User: What surface of the target does the binder cover?

Advisor: It covers a mostly helical face of a Bacterial toxin 44 domain-containing protein from Bacillaceae, along with a neighbouring loop. Every structure and outcome here is computed by a model, without experimental confirmation.

User: Here are the sequences.

Target: MLSNTVKHFKYPNEVSKKIGWLLAEVIFTQWQVETAHFTSKNFKKNNNFAGQTCHPGLPLSSRGTVKPKSEGGYYIKYDDPIKGYVDFVLSHSRYDKVKTYKTANEQFKEKKDQEESK

Starting minibinder: NLSKKEYKNMIKKKLKKAQKPKLGKYISDKSIDNLIEALPGDKDGLRYAKFYLQVISEYTGLTEKDIDEVLELYIKIKNN

Computed backbone of the complex, before any changes:
Amino acid sequence: MLSNTVKHFKYPNEVSKKIGWLLAEVIFTQWQVETAHFTSKNFKKNNNFAGQTCHPGLPLSSRGTVKPKSEGGYYIKYDDPIKGYVDFVLSHSRYDKVKTYKTANEQFKEKKDQEESK
Amino acid sequence: NLSKKEYKNMIKKKLKKAQKPKLGKYISDKSIDNLIEALPGDKDGLRYAKFYLQVISEYTGLTEKDIDEVLELYIKIKNN
Repeated sequence: MLSNTVKHFKYPNEVSKKIGWLLAEVIFTQWQVETAHFTSKNFKKNNNFAGQTCHPGLPLSSRGTVKPKSEGGYYIKYDDPIKGYVDFVLSHSRYDKVKTYKTANEQFKEKKDQEESK
Repeated sequence: NLSKKEYKNMIKKKLKKAQKPKLGKYISDKSIDNLIEALPGDKDGLRYAKFYLQVISEYTGLTEKDIDEVLELYIKIKNN
């Protein structure tokens, strides 16, 4: 069982280092909000910190649990949640603009805007 | 002065008083306990806590003064 310090603090630091440009407090804050402080079913069942959704380019084996009926689709299921989050962020061009910002406020706002706009 | 438990209760009271009903499900007593336990009392832990509080203040009615007071209580918990 992961300790609270590992989930809440060390993992955001590790992800930040692996991505290089995304600030750890942005990751930490997103994860708190998206997982309801690491209690959500998506986090527990899919190792999915951020509510990330399957798209047609992903293999069927990546399908996790079904999303709420109002949203449709499937959450992505990760074997390695750190690598999964890092790969997702680095592989999607929607985050290219987030990379241009140096402050946590700018990164968080732009990341939220990109994720909500789809 | 006060015990860690007493400082935690002051944080919970302030955050619950400021919460809007829609966001109340993200800030439960247990989630506050877990967050306080998880973050170190050093410069990095304080940076994370401050940024988190600033972000949720858009949804909770927390003022900058409220955030400062919560951070002071957090520091007291971590230093004792």

This 80-residue binder is the first template, and any mutant that ranks higher replaces it. Is the A38G mutant predicted to gain or lose affinity?

Advisor: It is predicted to lose affinity. On binder helix 2, A38 rests against target N4 and H8. Glycine only grazes target F9, and binder L35 loses target F28. Removing the methyl group probably costs both packing and helix stability.

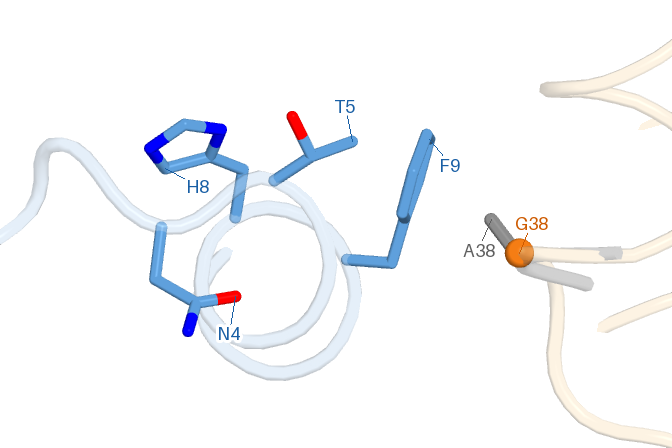
A38G near target N4, H8 and F9, with the old side chain gray, the new one orange and target residues blue. Only one of the repeated predictions is pictured each time, with dashes for its possible hydrogen bonds; the text goes by what most predictions agree on, which may be fewer bonds.

User: Is predicted binding lower or higher after L35F?

Advisor: Lower. Leucine on helix 2 lies against target F28, whereas phenylalanine just brushes target H37. Binder Y26 also loses its contacts with target A36 and H37. The rigid ring may not fit the leucine's space.

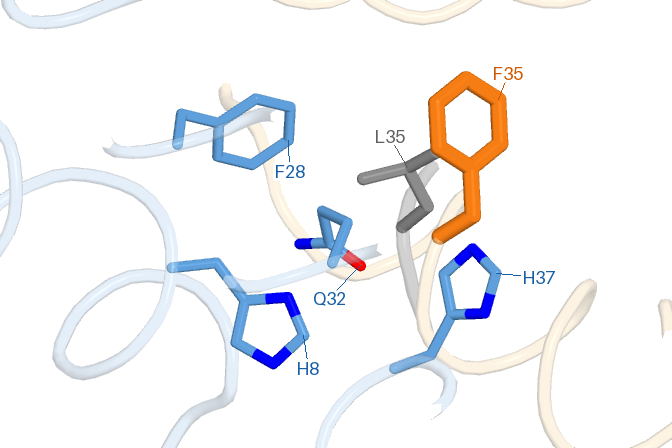
L35F with target F28, Q32 and H37.

User: Does the mutant with Y48L and K50F outperform the template?

Advisor: No, it is predicted to underperform badly, with no reliable placement on the target. Both edits are on helix 3. Binder Y48 touches target F9, A24, E25 and F28 and hydrogen-bonds to target N13, while binder K50 has no lasting contact. Losing the tyrosine is the likelier cause, though the pair cannot prove it.

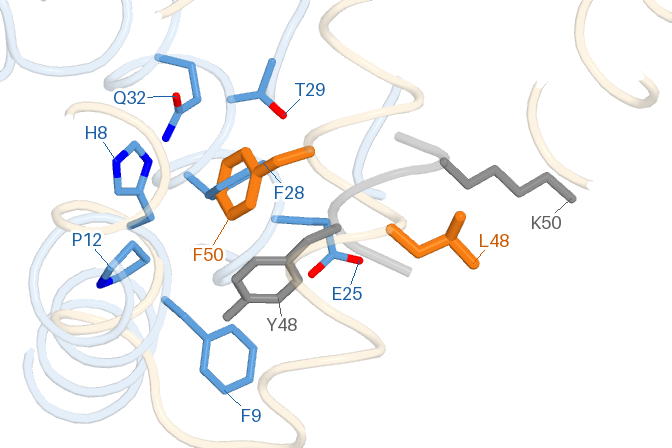
Y48L and K50F laid onto the template's pose, with target F9, E25 and F28.

User: Do A38L and F51H together gain or lose affinity?

Advisor: The model predicts a loss. Binder L38 meets target V6 and F9 instead of N4 and H8. On helix 3, F51 nestles among target E25, V26, T29, A104, N105 and F108. Histidine keeps most of these and hydrogen-bonds to target T29 and the backbone of E25 and A104. Those bonds may not repay burying a polar ring, but either edit could be responsible.

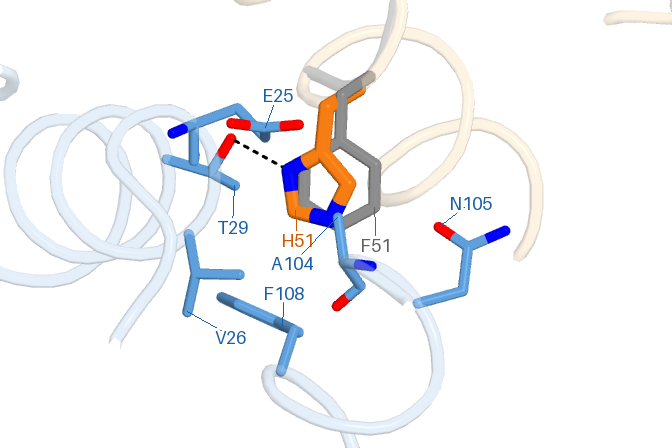
F51H among target E25, T29, A104 and F108.

User: Is binding lower or higher with F51H and V55I?

Advisor: Lower, as modelled. Binder H51 now keeps only target E25. A helical turn away, I55 retains valine's contacts with target T29 and F108 and reaches A104 and N105. Binder Y26 trades target A36 and H37 for V33. Isoleucine enters part of the phenylalanine's site, apparently without making up for it.

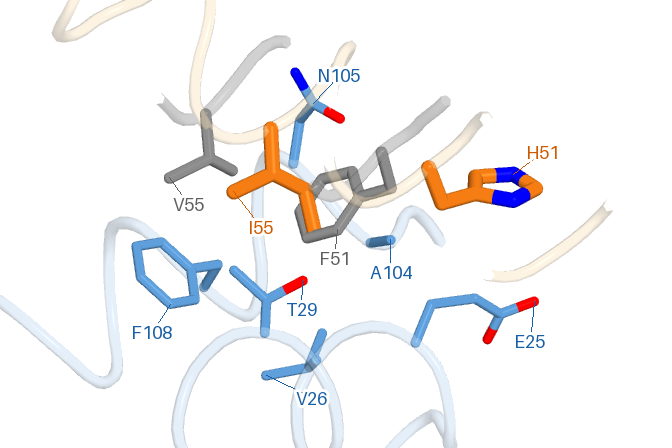
F51H and V55I with target E25, T29, A104 and F108.

User: Would S31Q with E58K outperform the template?

Advisor: Yes, it is predicted to, and it becomes the template. On helix 2, glutamine keeps serine's contact with target H37 and reaches far enough to hydrogen-bond to the backbone of target A36. Binder Y26 lets go of that loop. Position 58, on helix 3, has no persistent contact before or after. The new bond is a plausible reason, although the charge reversal could also contribute.

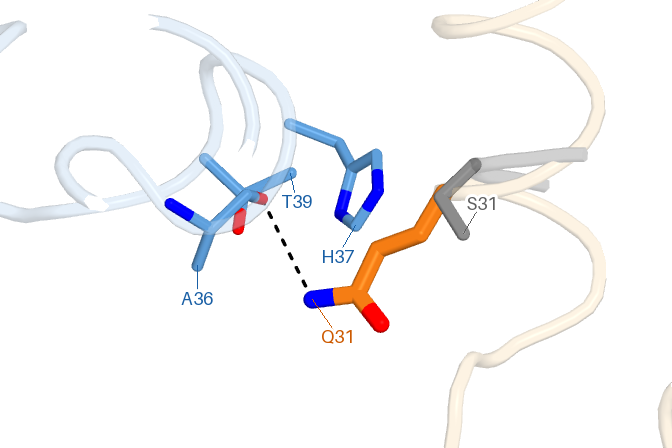
S31Q beside target A36, H37 and T39.

User: Does the Y48R and Q54K mutant gain or lose affinity?

Advisor: It loses heavily in the prediction, and the model cannot place it with confidence. In this template, binder Y48 lies against target A24, E25 and F28, while Q54 on the same helix only skims target N105. Arginine might seem a partner for E25, but a flexible, charged chain probably replaces the ring poorly. The share due to Q54K is unknown.

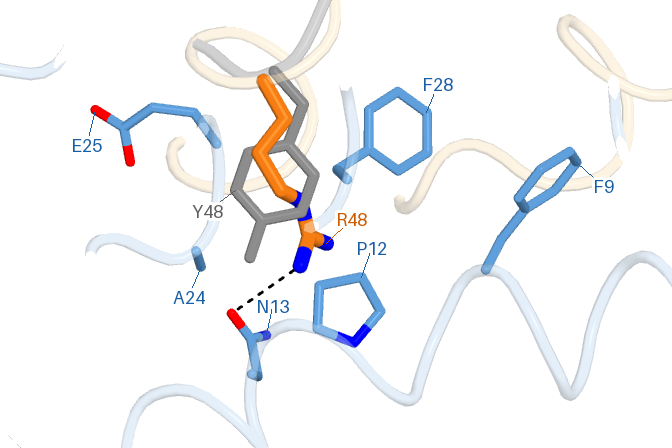
Y48R with target A24, E25 and F28.

User: Is binding lower or higher after N34I and A38Y?

Advisor: Much lower, by prediction. On helix 2, N34 now touches target H37 and hydrogen-bonds to its backbone. Isoleucine's side chain cannot form that bond and merely grazes target F9. Tyrosine replaces alanine's light contacts by leaning on target V6 and F9, and binder L39 also reaches F9. The added hydrophobic contact seems a poor trade for the hold on the loop.

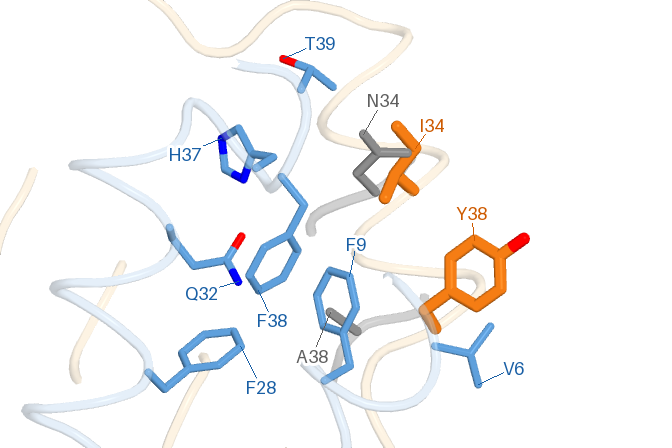
N34I and A38Y with target V6, F9 and H37.

User: Does Y48S outperform the template?

Advisor: No, its predicted binding is far weaker. Serine only brushes target N13, A24 and E25, leaving F28, and the binder repositions. Binder Y52 picks up target F28, but binder N34 and Y52 lose packing against target H37, and binder P40 leaves target F9. This single edit suggests that the tyrosine helps seat the whole binder.

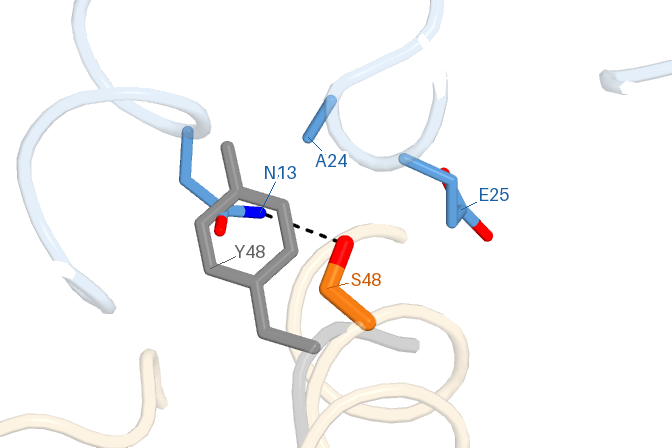
Y48S with target N13, A24 and E25, the old binder laid onto the new pose.

User: Do Y59K and K78M gain or lose affinity?

Advisor: They gain predicted affinity, and both carry forward into the template. On helix 3, Y59 hydrogen-bonds to target K112, whereas lysine puts another positive charge near it, which is normally unfavorable. Position 78, on helix 4, stays out of the interface. The contacts do not explain the gain, and neither edit can be credited alone.

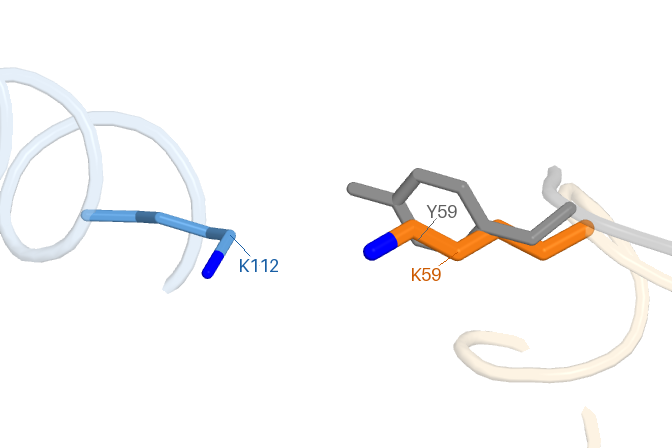
Y59K beside target K112.

User: Is binding lower or higher with Y48A and F51D?

Advisor: Far lower in the model, which finds no dependable binding position. Alanine removes the ring lying against target A24, E25 and F28. Aspartate replaces the ring beside target V26 and F108 with a negative charge near target E25. Either change could plausibly undo the docking of helix 3.

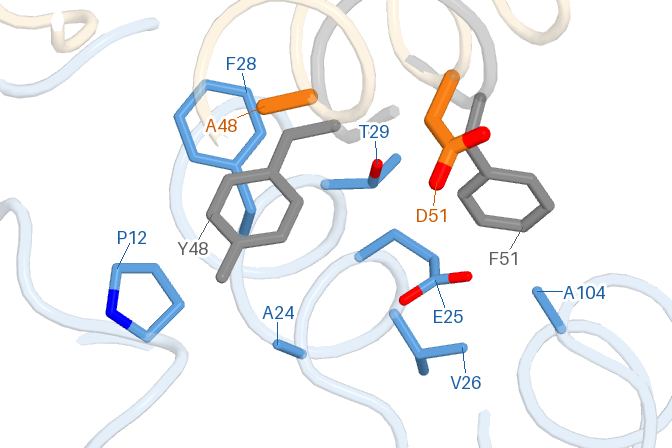
Y48A and F51D laid onto the template's pose, with target A24, E25, V26 and F28.

User: Does A38I with L39Y outperform the template?

Advisor: No, it is predicted to fall far short. Binder A38 and the adjacent loop residue L39 both touch target F28. Tyrosine keeps that contact, but isoleucine meets target H8 instead. Binder Q31 loses its bond to target A36, and binder L35 loses target F28 and Q32, despite new contacts from binder Y48 and Y52. The extra bulk may pry helix 2 away.

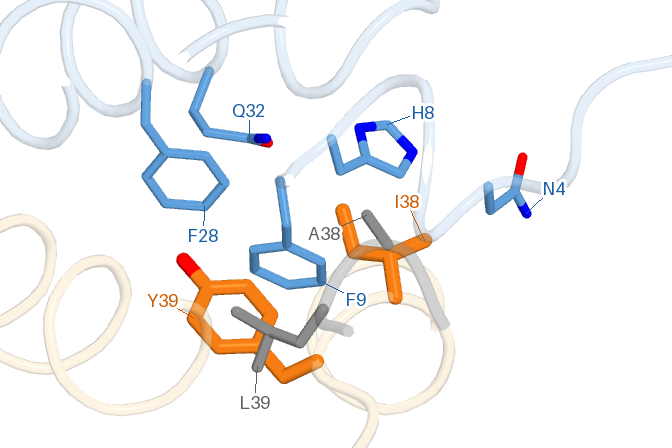
A38I and L39Y with target H8, F28 and Q32, the old binder laid onto the new pose.

User: Does Y52W gain or lose affinity?

Advisor: It loses a great deal of predicted affinity. On helix 3, both rings touch target Q32 and H37, but only tyrosine hydrogen-bonds to H37. The hydroxyl probably matters, and tryptophan's larger ring may also fit awkwardly.

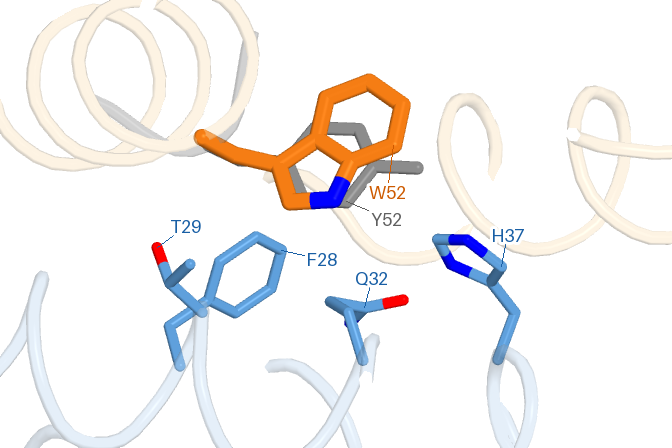
Y52W with target Q32 and H37.

User: Is binding lower or higher after F51Q?

Advisor: It is predicted to be much lower, with no trustworthy docked arrangement. This edit isolates the loss of the binder's ring among target V26, T29, A104 and F108. A flexible amide apparently cannot fill that largely nonpolar site, consistent with the histidine and aspartate mutants.

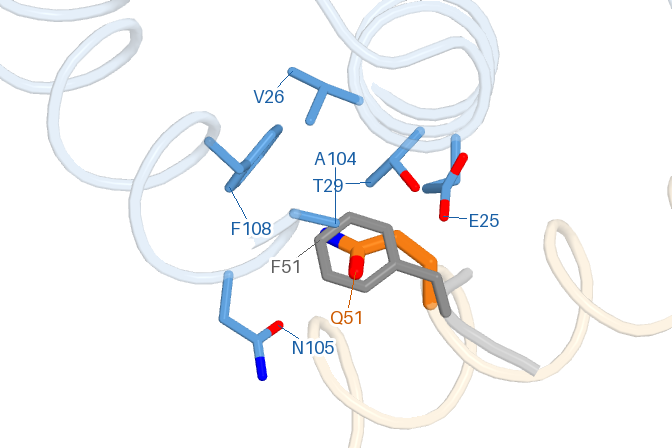
F51Q among target V26, T29, A104 and F108.

User: Would Q31I with P40D outperform the template?

Advisor: No, the model puts it far behind. Binder I31 still touches target H37 but lacks glutamine's hydrogen bonds to target T39 and the A36 backbone. Position 40, in a binder loop, makes no sustained contact with either side chain. Binder A38 and D42 gain target F9, while binder L35 loses target Q32 and binder L39 loses target F28. Both the missing bonds and a looser loop without proline could contribute.

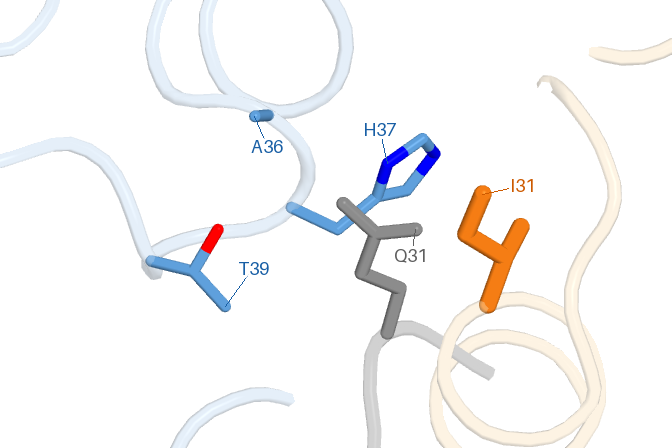
Q31I beside target A36, H37 and T39.

User: Do F51A and V55F gain or lose affinity?

Advisor: They lose predicted affinity. Binder A51 retains only target E25, while F55 keeps valine's contacts with target T29 and F108 and adds V33. A ring one turn along helix 3 does not reach target V26 or A104, so it probably leaves the original site underfilled.

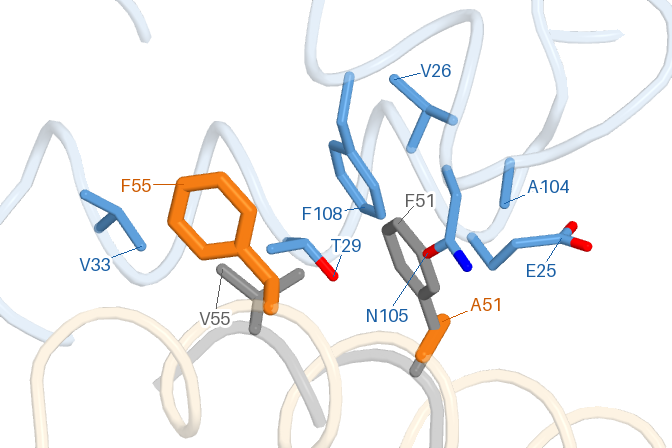
F51A and V55F with target V26, T29, V33 and F108.

User: Is binding lower or higher with N34H and L35F?

Advisor: Lower, according to the model. Binder H34 preserves asparagine's packing and backbone hydrogen bond with target H37. Binder F35 keeps target F28 but loses leucine's contacts with Q32 and H37. Since L35F also ranks lower alone, it is the likelier cause.

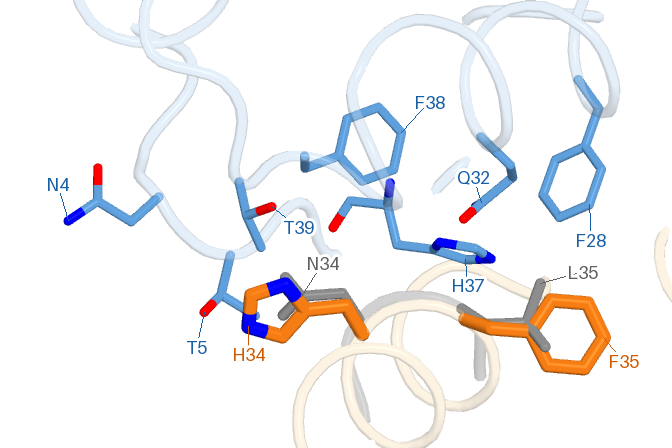
N34H and L35F with target F28, Q32 and H37.

User: Does N34E with V55E outperform the template?

Advisor: No, it is predicted to bind much more weakly, and the binder settles differently. Binder E34 loses the hold on target H37, and binder L35 leaves target F28. Glutamate cannot donate asparagine's hydrogen bond. Binder E55 still touches target T29 and F108, but a charge is probably costly in valine's place. The two effects cannot be separated.

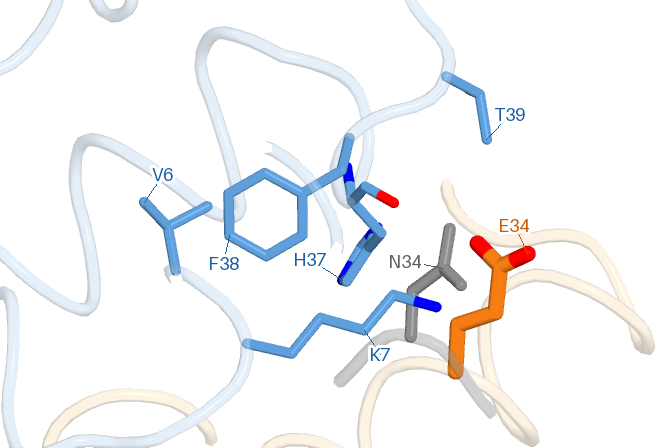
N34E near target H37, F38 and T39.

User: Does Q19F gain or lose affinity?

Advisor: It gains predicted affinity and becomes the template. Position 19, on helix 1, has no regular target contact with either side chain, though binder A38 now reaches target F9. Phenylalanine might adjust the binder's own packing, but the contacts give no direct explanation.

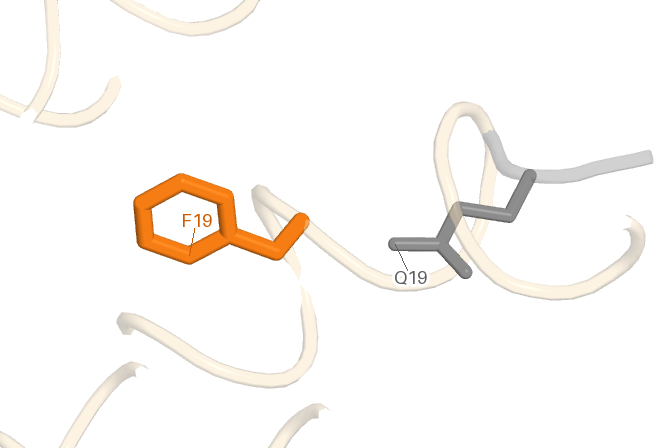
Q19F with the old binder laid onto the new pose and no target residue close enough to draw.

User: Which design comes out best overall?

Advisor: The one carrying Q19F, S31Q, E58K, Y59K and K78M. Its predicted binding is far better than the starting design's, and its interface is modelled with confidence.

Final binder: NLSKKEYKNMIKKKLKKAFKPKLGKYISDKQIDNLIEALPGDKDGLRYAKFYLQVISKKTGLTEKDIDEVLELYIKIMNN

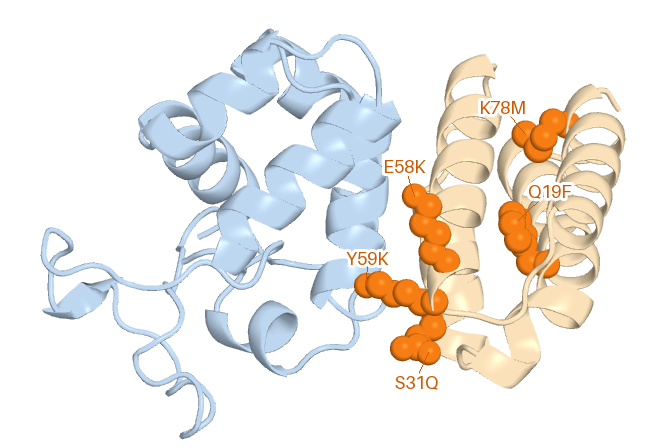
The final complex, with the target pale blue, the binder pale orange and side chains that differ from the start as orange spheres.

User: What does this target want from a binder?

Advisor: The predictions favor keeping the aromatic residues of binder helix 3, each supported by a single-edit mutant. F51 fills the site around target V26, T29, A104 and F108, Y48 lies against target A24, E25 and F28, and Y52 hydrogen-bonds to target H37. Nearby, binder V55 supplies compact nonpolar contact, and binder R47 keeps a salt bridge to target E25.

Along helix 2, they favor hydrogen-bond donors facing the target's loop, with binder Q31 reaching the A36 backbone and binder N34 the H37 backbone. Around target F28, they favor modest nonpolar side chains, namely binder L35, A38 and L39.

The changes to avoid, on these predictions, are replacing those aromatic residues, phenylalanine at binder position 35 and glycine at 38. Bulk at 38, charge at 55 and loss of the donors at 31 and 34 also look unfavorable, though that evidence comes only from paired edits.